# Mutating a minibinder against a Nudix hydrolase

The target is a Nudix hydrolase domain-containing protein from Bacillales.

Target sequence: MGQIVKQKVLAYITRKNEGKTELLVFSHKDHPQAGLQVPGGGVEDDELLIDALYREIEEETGLKRDELQLQGKLHKQMYYSEDRSKYYERNFFHLALKRPVENEWDYTVESDGKDDGLRFHFEWRPIEEASKLAADMDNAVDWLEQA

Starting binder, the first reference: NWFYGSGLNITGEERRRILRANYDLLYKFLKYELKNAKLSKLERRLLKKIIRAMEKGGDKDKIIEAVFAFAVEREIDPVAILIKRYGPSAVLAN

In silico complex, binder last:
């Protein structure tokens, strides 16, 4: 009998800037040692992956569904979290920004969960330089070049 | 450009254009899926909403976005599936 593995979604949000594709990444303002990350989070019970994706993006970045165009699903990874001592099914999605936004900004997470109030700093990285993200979050970056 | 499980290397914009050009075939495929696919309760609800919107003559661009949402949930490339079912000549001629 197989175990039910918890599901997570991760958002690769991209823009074109001077002919280059850039990926949205963030750091924790109060804990920069946590490293660079992409938006994402857990899928709730009775929630579609796509709905969780847009919910987490809005909670963590402030970007709304109508500001993003879904390009597709890049990859699915079975990821072991050492902190939690368990596996997660991580689902990586590609979304393209539909309107210009700032080159960097700060955002305070607005959620009903434990992450409410966390302060994030957002910036853009060329996809060629988007390696070495925290927690193997750059696992699917190579698929962006094919997407 | 990449859609999980697909062999097609085309952009999301190109996928949308192809789906719009093949809207009647897309409708036929989605009706087939509703009848024959093993869908979760949430997936079935989403698919029914899409089909109803198509039948009522809803906004094609919004409907195609919902098809993308359904497709990623199902881990299928809607363009690749149309090609497989109806042939590349029928789907890519436009």
């Amino acid at each position: 009998m197989g175990q039910i593995v918890k599901q997570k979604v991760l958002a690769y949000i991209t823009r074109k800037n001077e002919g280059k594709t850039e990926l949205l990444v963030f750091s924790h303002k109060d804990h920069p040692q946590a490293g660079l990350q992409v938006p994402g989070g857990g899928v709730e019970d009775d929630e579609l992956l796509i709905d969780a994706l847009y919910r987490e993006i809005e909670e963590e970045t402030g970007l709304k569904r109508d500001e993003l165009q879904l390009q597709g699903k890049l990859h699915k990874q079975m990821y072991y979290s050492e902190d939690r001592s368990k596996y997660y099914e991580r689902n990586f999605f590609h979304l393209a920004l539909k309107r210009p936004v700032e080159n960097e900004w700060d955002y305070t997470v607005e959620s009903d969960g434990k992450d409410d109030g966390l302060r994030f700093h957002f910036e853009w990285r060329p996809i060629e330089e988007a390696s070495k993200l925290a927690a193997d979050m750059d696992n699917a970056v190579d698929w962006l070049e094919q997407a | 450009n990449w859609f999980y499980g697909s062999g097609l290397n085309i952009t999301g914009e190109e996928r949308r254009r192809i789906l719009r050009a093949n809207y009647d075939l897309l409708y036929k495929f989605l009706k087939y899926e509703l009848k024959n696919a093993k869908l979760s309760k949430l997936e079935r609800r989403l698919l029914k909403k899409i089909i109803r919107a198509m039948e009522k003559g809803g906004d094609k661009d919004k409907i195609i976005e919902a098809v993308f949402a359904f497709a990623v949930e199902r881990e299928i490339d809607p363009v690749a599936i149309l090609i497989k079912r109806y042939g590349p000549s029928a789907v890519l001629a436009n």

Every structure and outcome here is computed rather than measured.

## 1. L42I and E75L

Is the mutant carrying L42I and E75L better than the reference, worse, or tied?

Far worse, by prediction. In the reference, binder Leu42 in helix 2 rests against target Asp46, Glu47 and Leu48, while binder Glu75, in a loop, forms salt bridges with target Lys73 and Lys76. The mutant cannot be placed reliably on the target. The altered branching at 42, the lost charge at 75, or both could be responsible.

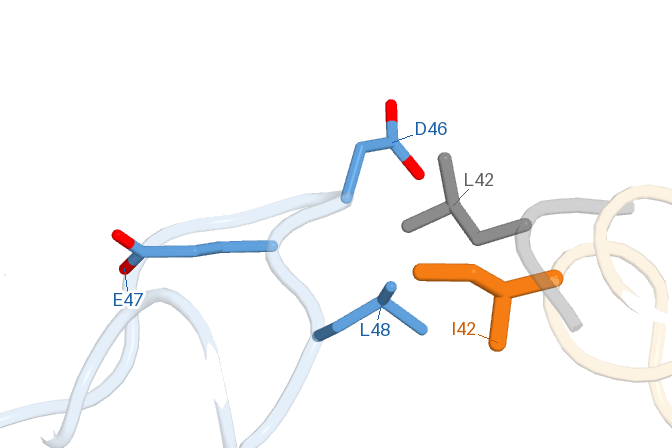
L42I beside target Asp46, Glu47 and Leu48, with the old side chain in gray, the new one in orange and target residues in blue. Here and below, any dashes link polar atoms that lie close in one sampled model; the text counts only contacts that most of the models share.

## 2. E73W

Does E73W affect how the binder binds the target?

It seems to: predicted binding weakens sharply. Binder Glu73, in helix 3, lies against target Leu48 and Leu49 and hydrogen-bonds to the backbone of target Leu49 and Ile50. A carboxylate is well suited to accepting bonds from backbone NH groups, which the bulky indole of tryptophan cannot do. That is a likely explanation, though the mutant yields no dependable complex to inspect.

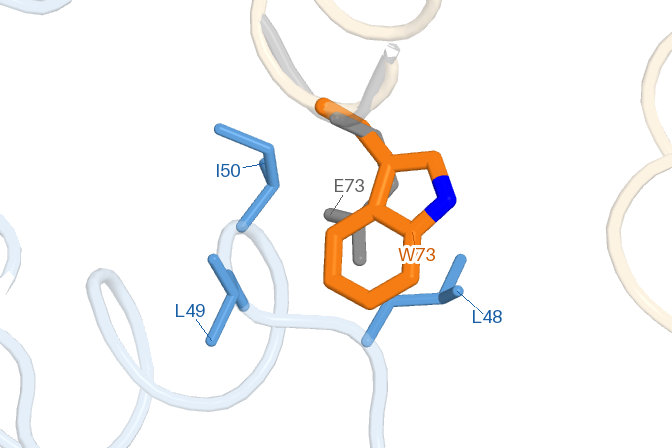
E73W with target Leu48, Leu49 and Ile50.

## 3. V72N

Is binding lost with V72N?

Yes, predicted binding declines steeply. Binder Val72, in helix 3, makes a hydrophobic contact with target Phe93. Asparagine is similar in size but polar, and burying its amide without hydrogen-bond partners would probably be costly. The mutant's position on the target is too uncertain to show new contacts.

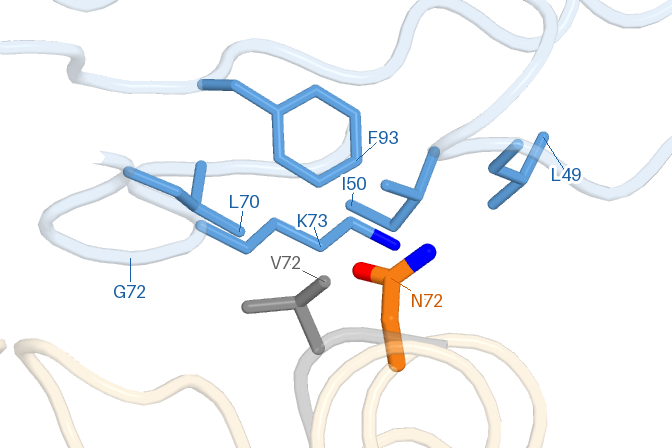
V72N among target Ile50, Leu70, Gly72 and Phe93.

## 4. E75Y

Is E75Y harmful or helpful to the complex?

Very harmful, as modelled. Binder Tyr75 leans on target Lys73, but the salt bridges that Glu75 makes with target Lys73 and Lys76 are gone. Elsewhere, binder Arg16, Leu42 and Ala69 lose their packing with target Gln69, Glu47 and Ile50, respectively, while binder Tyr4 gains contact with target Trp143. A neutral ring appears to be a poor substitute for a negative charge beside these lysines.

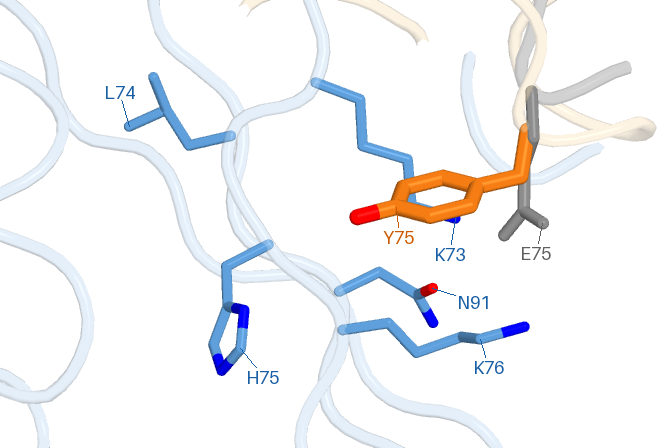
E75Y near target Lys73, Lys76 and Asn91.

## 5. E65L

Would I regret ordering E65L, as far as binding goes?

Probably; binding is expected to get worse. Binder Glu65, in helix 3, hydrogen-bonds to target Gln69, which leucine only grazes. Binder Glu73 also loses its bond to the backbone of target Ile50, binder Leu42 loses contact with target Glu47, and binder Glu75 comes near the like charge of target Glu89. The cost may therefore be spread across the interface.

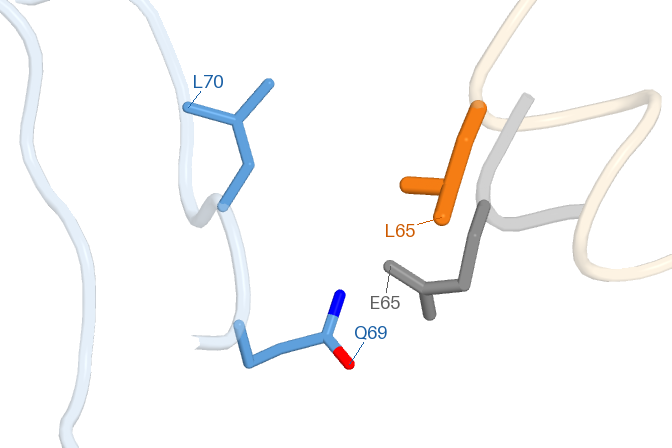
E65L beside target Gln69 and Leu70.

## 6. L42H

Which tag fits the L42H mutant: better, worse or tie?

Worse, in the prediction. Binder His42 keeps the leucine's contacts with target Asp46 and Leu48 and adds a hydrogen bond to the backbone of that aspartate, but it no longer sits against target Glu47. The new bond apparently fails to make up for leucine's fit along this target loop.

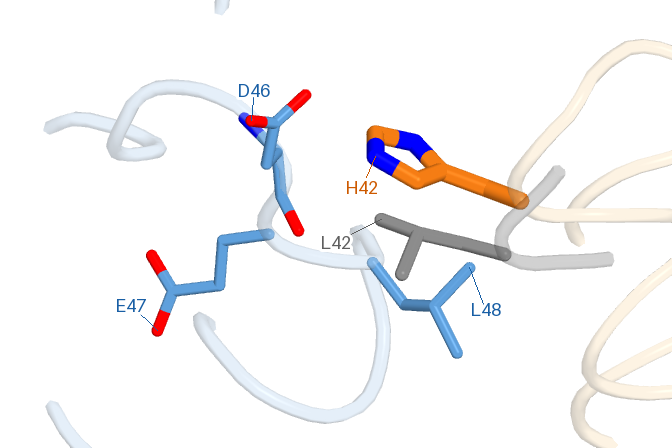
L42H with target Asp46, Glu47 and Leu48.

## 7. E65N

Does E65N make a difference to binding?

It doesn't appear to: the prediction is about level, and the reference stays. Like leucine, binder Asn65 gives up the hydrogen bond to target Gln69, so that bond seems dispensable. This time binder Glu13 gains a hydrogen bond to target Gln71, and binder Phe68 settles against the same residue. Those gains may compensate, or position 65 may simply suit a polar side chain.

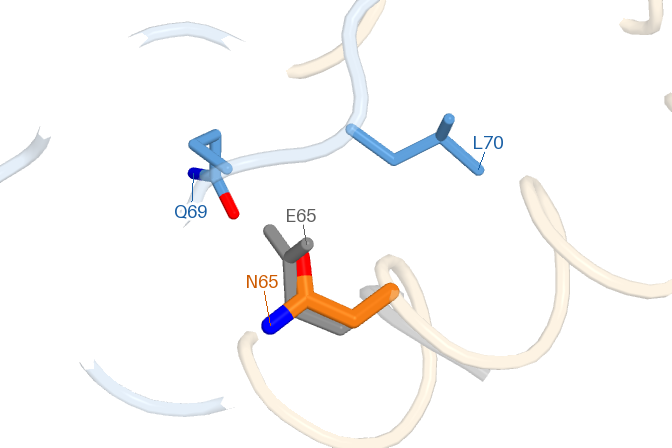
E65N beside target Gln69 and Leu70.

## 8. E73F

Does the binder lose its hold with E73F?

Yes, computed binding falls a long way, and no trustworthy arrangement of the complex emerges. Phenylalanine could in principle pack with target Leu48 and Leu49, but it cannot replace the hydrogen bonds from binder Glu73 to the backbone of target Leu49 and Ile50. Together with E73W, this suggests that the site needs an acceptor, lacks room for a ring, or both.

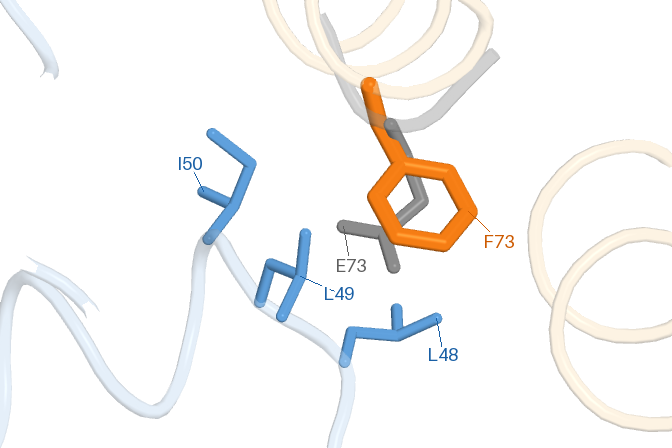
E73F with target Leu48, Leu49 and Ile50.

## 9. E13R and V72E

Do E13R and V72E together harm or help the complex?

They are predicted to harm it severely. In the reference, binder Glu13 in helix 1 only brushes target Gln71, whereas binder Val72 presses on target Phe93. The mutant has no reliable placement. A charge at that hydrophobic contact is the natural suspect, given V72N, but the charge reversal at 13 cannot be excluded.

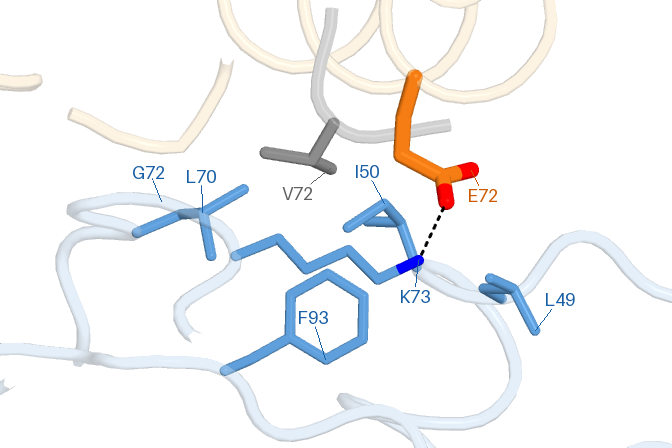
V72E among target Ile50, Leu70, Gly72 and Phe93.

## 10. N1Q and E73F

Is the mutant with N1Q and E73F an order I would regret?

Probably; predicted binding gets much worse. Binder Asn1, in the N-terminal loop, has no steady target partner to lose, while binder Glu73 bonds to the backbone of target Leu49 and Ile50. The mutant's contacts cannot be read with confidence. E73F alone is enough for a drop of this kind, and N1Q does not rescue it.

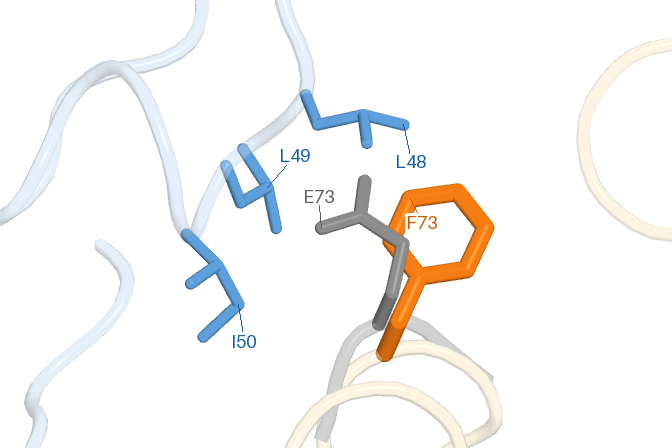
E73F in the double mutant, with target Leu48, Leu49 and Ile50.

## 11. N1I and F3S

Does the pairing of N1I and F3S come out better, worse or tied?

Worse, as computed. Binder Ile1 finds contacts that asparagine lacks, with target Leu74 and His94. In the same loop, binder Phe3 lies over target Gly72, whereas Ser3 makes a backbone-to-backbone hydrogen bond with target Lys73. Losing the aromatic surface may outweigh these gains, but neither mutation is tested alone.

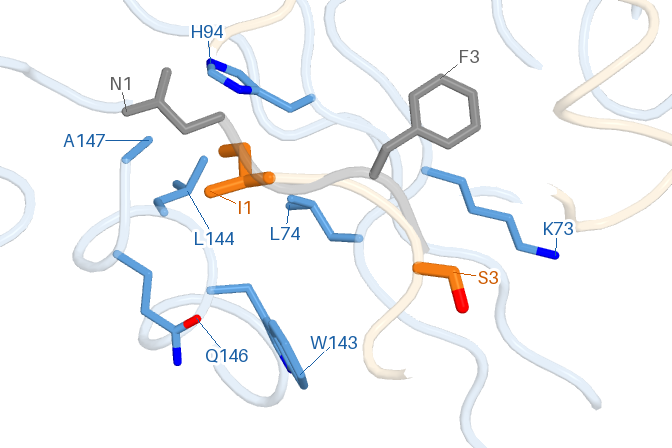
N1I and F3S with target Lys73, Leu74, His94 and Trp143.

## 12. Y4R

Does Y4R change how well the binder holds the target?

It seems to: predicted binding improves, and this mutant becomes the reference. Binder Tyr4, in the N-terminal loop, rests on target Leu74. Arg4 instead reaches target Gln146, lying against it and forming a hydrogen bond, as a long, flexible donor readily can. Binder Phe68 and Glu75 also gain packing with target Gln71 and Lys73, respectively, so the benefit may come partly from a resettled interface.

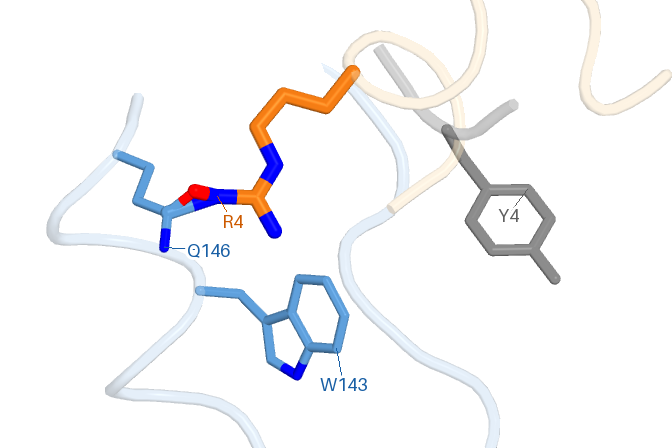
Y4R with target Trp143 and Gln146, the old binder laid onto the new pose.

## 13. A69E

Is binding lost with A69E?

No, it is predicted to strengthen. Binder Ala69, in helix 3, scarcely reaches target Ile50, Arg65 and Leu70. Glu69 lies along target Ile50 and forms a salt bridge with target Arg65. Glutamate plausibly suits both neighbours, offering methylene groups to one and a negative charge to the other. A69E joins Y4R in the reference.

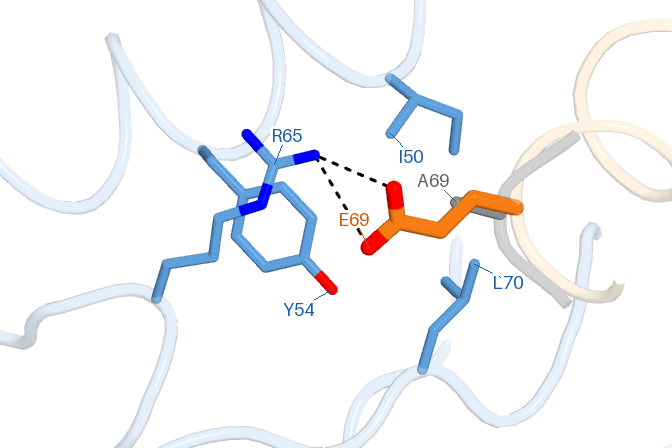
A69E among target Ile50, Tyr54, Arg65 and Leu70.

## 14. W2F and R4F

Are W2F and R4F harmful or helpful in combination?

Neither; they are roughly neutral in the prediction and are not kept. Binder Trp2 skims target Lys73, Leu74 and Trp143, and Phe2 skims only Lys73 and Leu74. Binder Arg4 now merely brushes target Lys76 in the reference, so there seems little to lose. Binder Phe4 gains packing with target Lys73, while binder Val72 loses it with target Ile50, perhaps an even trade.

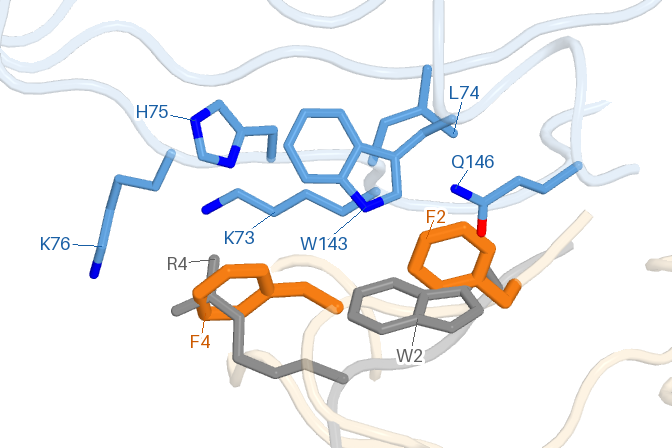
W2F and R4F near target Lys73, Leu74, Lys76 and Trp143.

## 15. R16L and K41R

Would I be sorry to have ordered R16L with K41R?

No, the pair improves predicted binding, and both enter the reference. Binder Arg16, in helix 1, lies against target Gln69 and bonds to the backbone of target Leu70; Leu16 keeps only a faint touch on that glutamine. In helix 2, binder Lys41 has no lasting partner, but Arg41 forms a salt bridge with target Asp46.

Binder Glu13 and the backbone of binder Gly12 also gain hydrogen bonds to target Gln71, and Glu13 settles against target Gln69, while binder Leu46 loses contact with target Leu48. The salt bridge, the new helix 1 contacts, or both may explain the gain, so neither mutation can take sole credit.

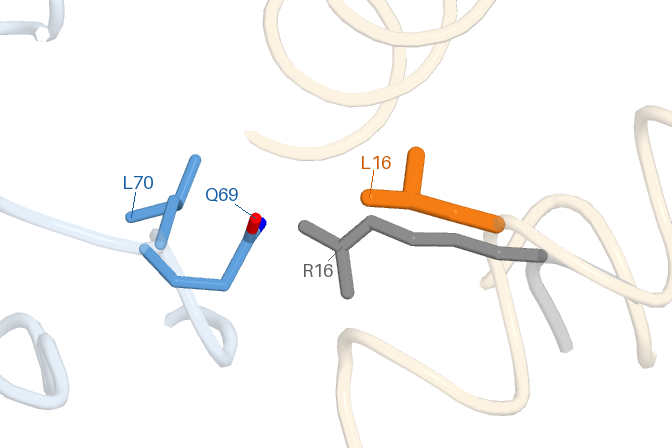
R16L beside target Gln69 and Leu70.

## 16. R4F

Is R4F on its own better, worse or a tie?

A predicted tie, so the reference keeps arginine. Binder Arg4 now sits near the like charge of target Lys76. Phe4 removes that possible repulsion but finds no consistent target contact. Position 4 seems to contribute little in this background, and the contacts do not explain why arginine beats tyrosine earlier yet only matches phenylalanine.

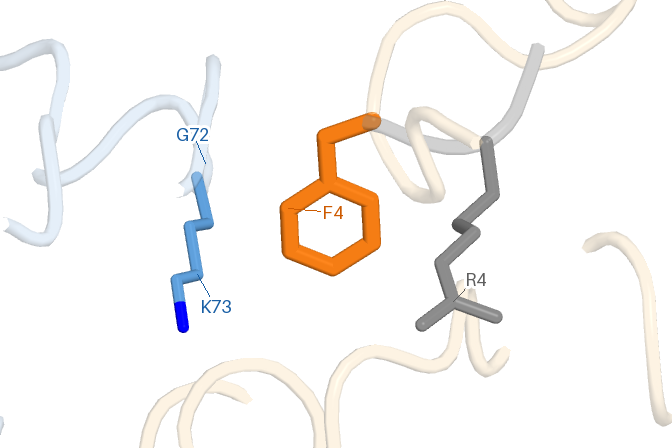
R4F with target Gly72 and Lys73, the old binder laid onto the new pose.

## 17. N1S

Does N1S have any effect on binding?

It doesn't appear to in the prediction, and it is not carried forward. Binder Asn1 lightly touches target Lys73, Leu74 and the stretch from Trp143 to Glu145. Ser1 nestles against target Trp143, and binder Phe3 gains packing with target Gly72. Such contacts at a probably flexible chain end may be worth little.

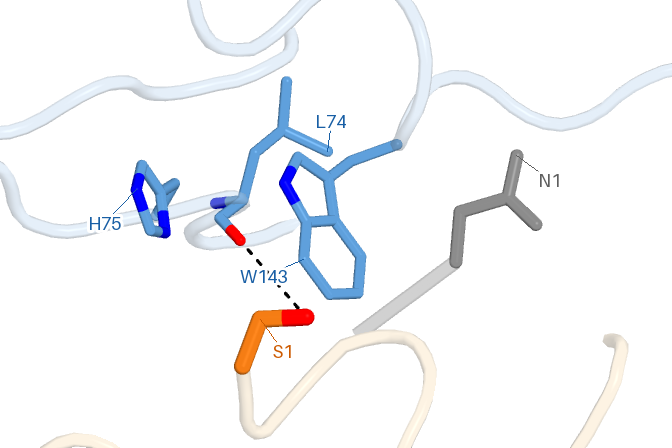
N1S with target Leu74, His75 and Trp143, the old binder laid onto the new pose.

## 18. N9H

Does N9H cost any binding?

No, predicted binding is preserved, and the reference is unchanged. Binder Asn9, in a loop, only just reaches target Gln146 and Ala147, and His9 has no regular partner. This position seems too peripheral for the swap to matter.

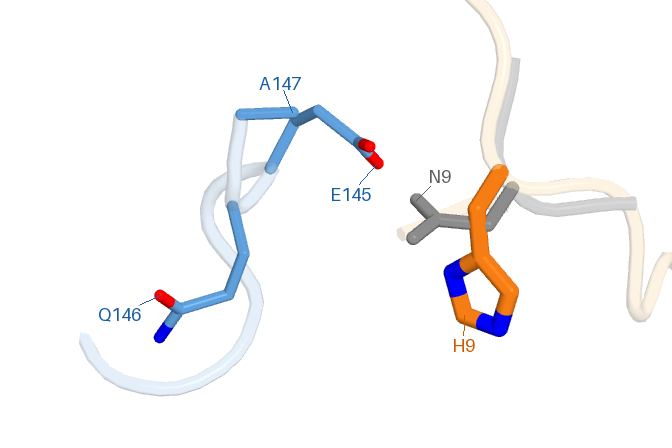
N9H near target Glu145, Gln146 and Ala147.

## What the predictions favor

The best design carries Y4R, R16L, K41R and A69E. It is predicted to bind far better than the start, and its interface is modelled with confidence.

Final sequence: NWFRGSGLNITGEERLRILRANYDLLYKFLKYELKNAKLSRLERRLLKKIIRAMEKGGDKDKIIEAVFEFAVEREIDPVAILIKRYGPSAVLAN

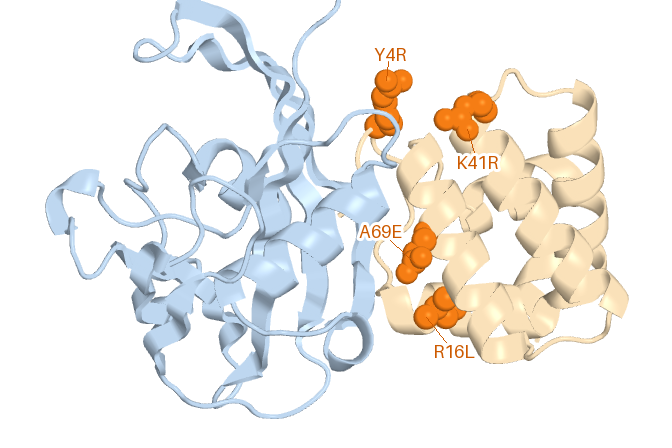
The whole final complex, with the target in pale blue, the binder in pale orange and the side chains changed by Y4R, R16L, K41R and A69E as orange spheres.

The predictions favor an interface built on binder helix 3 and the loop after it. Position 72 suits a compact hydrophobic side chain, with valine fitting among target Ile50, Leu70, Gly72 and Phe93, while binder Phe68 covers target Leu70 and Gln71. Around them, binder glutamates each have a specific partner: Glu69 meets target Arg65, Glu73 the backbone of target Leu49 and Ile50, and Glu75 target Lys73 and Lys76.

In binder helix 2, leucine is favored at 42, against the target loop from Asp46 to Leu48. Binder Arg41 pairs with target Asp46, though its benefit is seen only together with Leu16. Binder Gly12 and Glu13 bond to target Gln71, and binder Phe3 lies along the target strand from Lys73 to Lys76. The other changes tried in the binder's N-terminal loop after Y4R make little difference.

In the binder, the predictions argue against a polar or charged residue at 72, aromatic rings at 73 or 75, histidine at 42, leucine at 65, and N1I combined with F3S. A new hydrogen bond is no guarantee of better predicted binding, especially when existing packing is given up for it.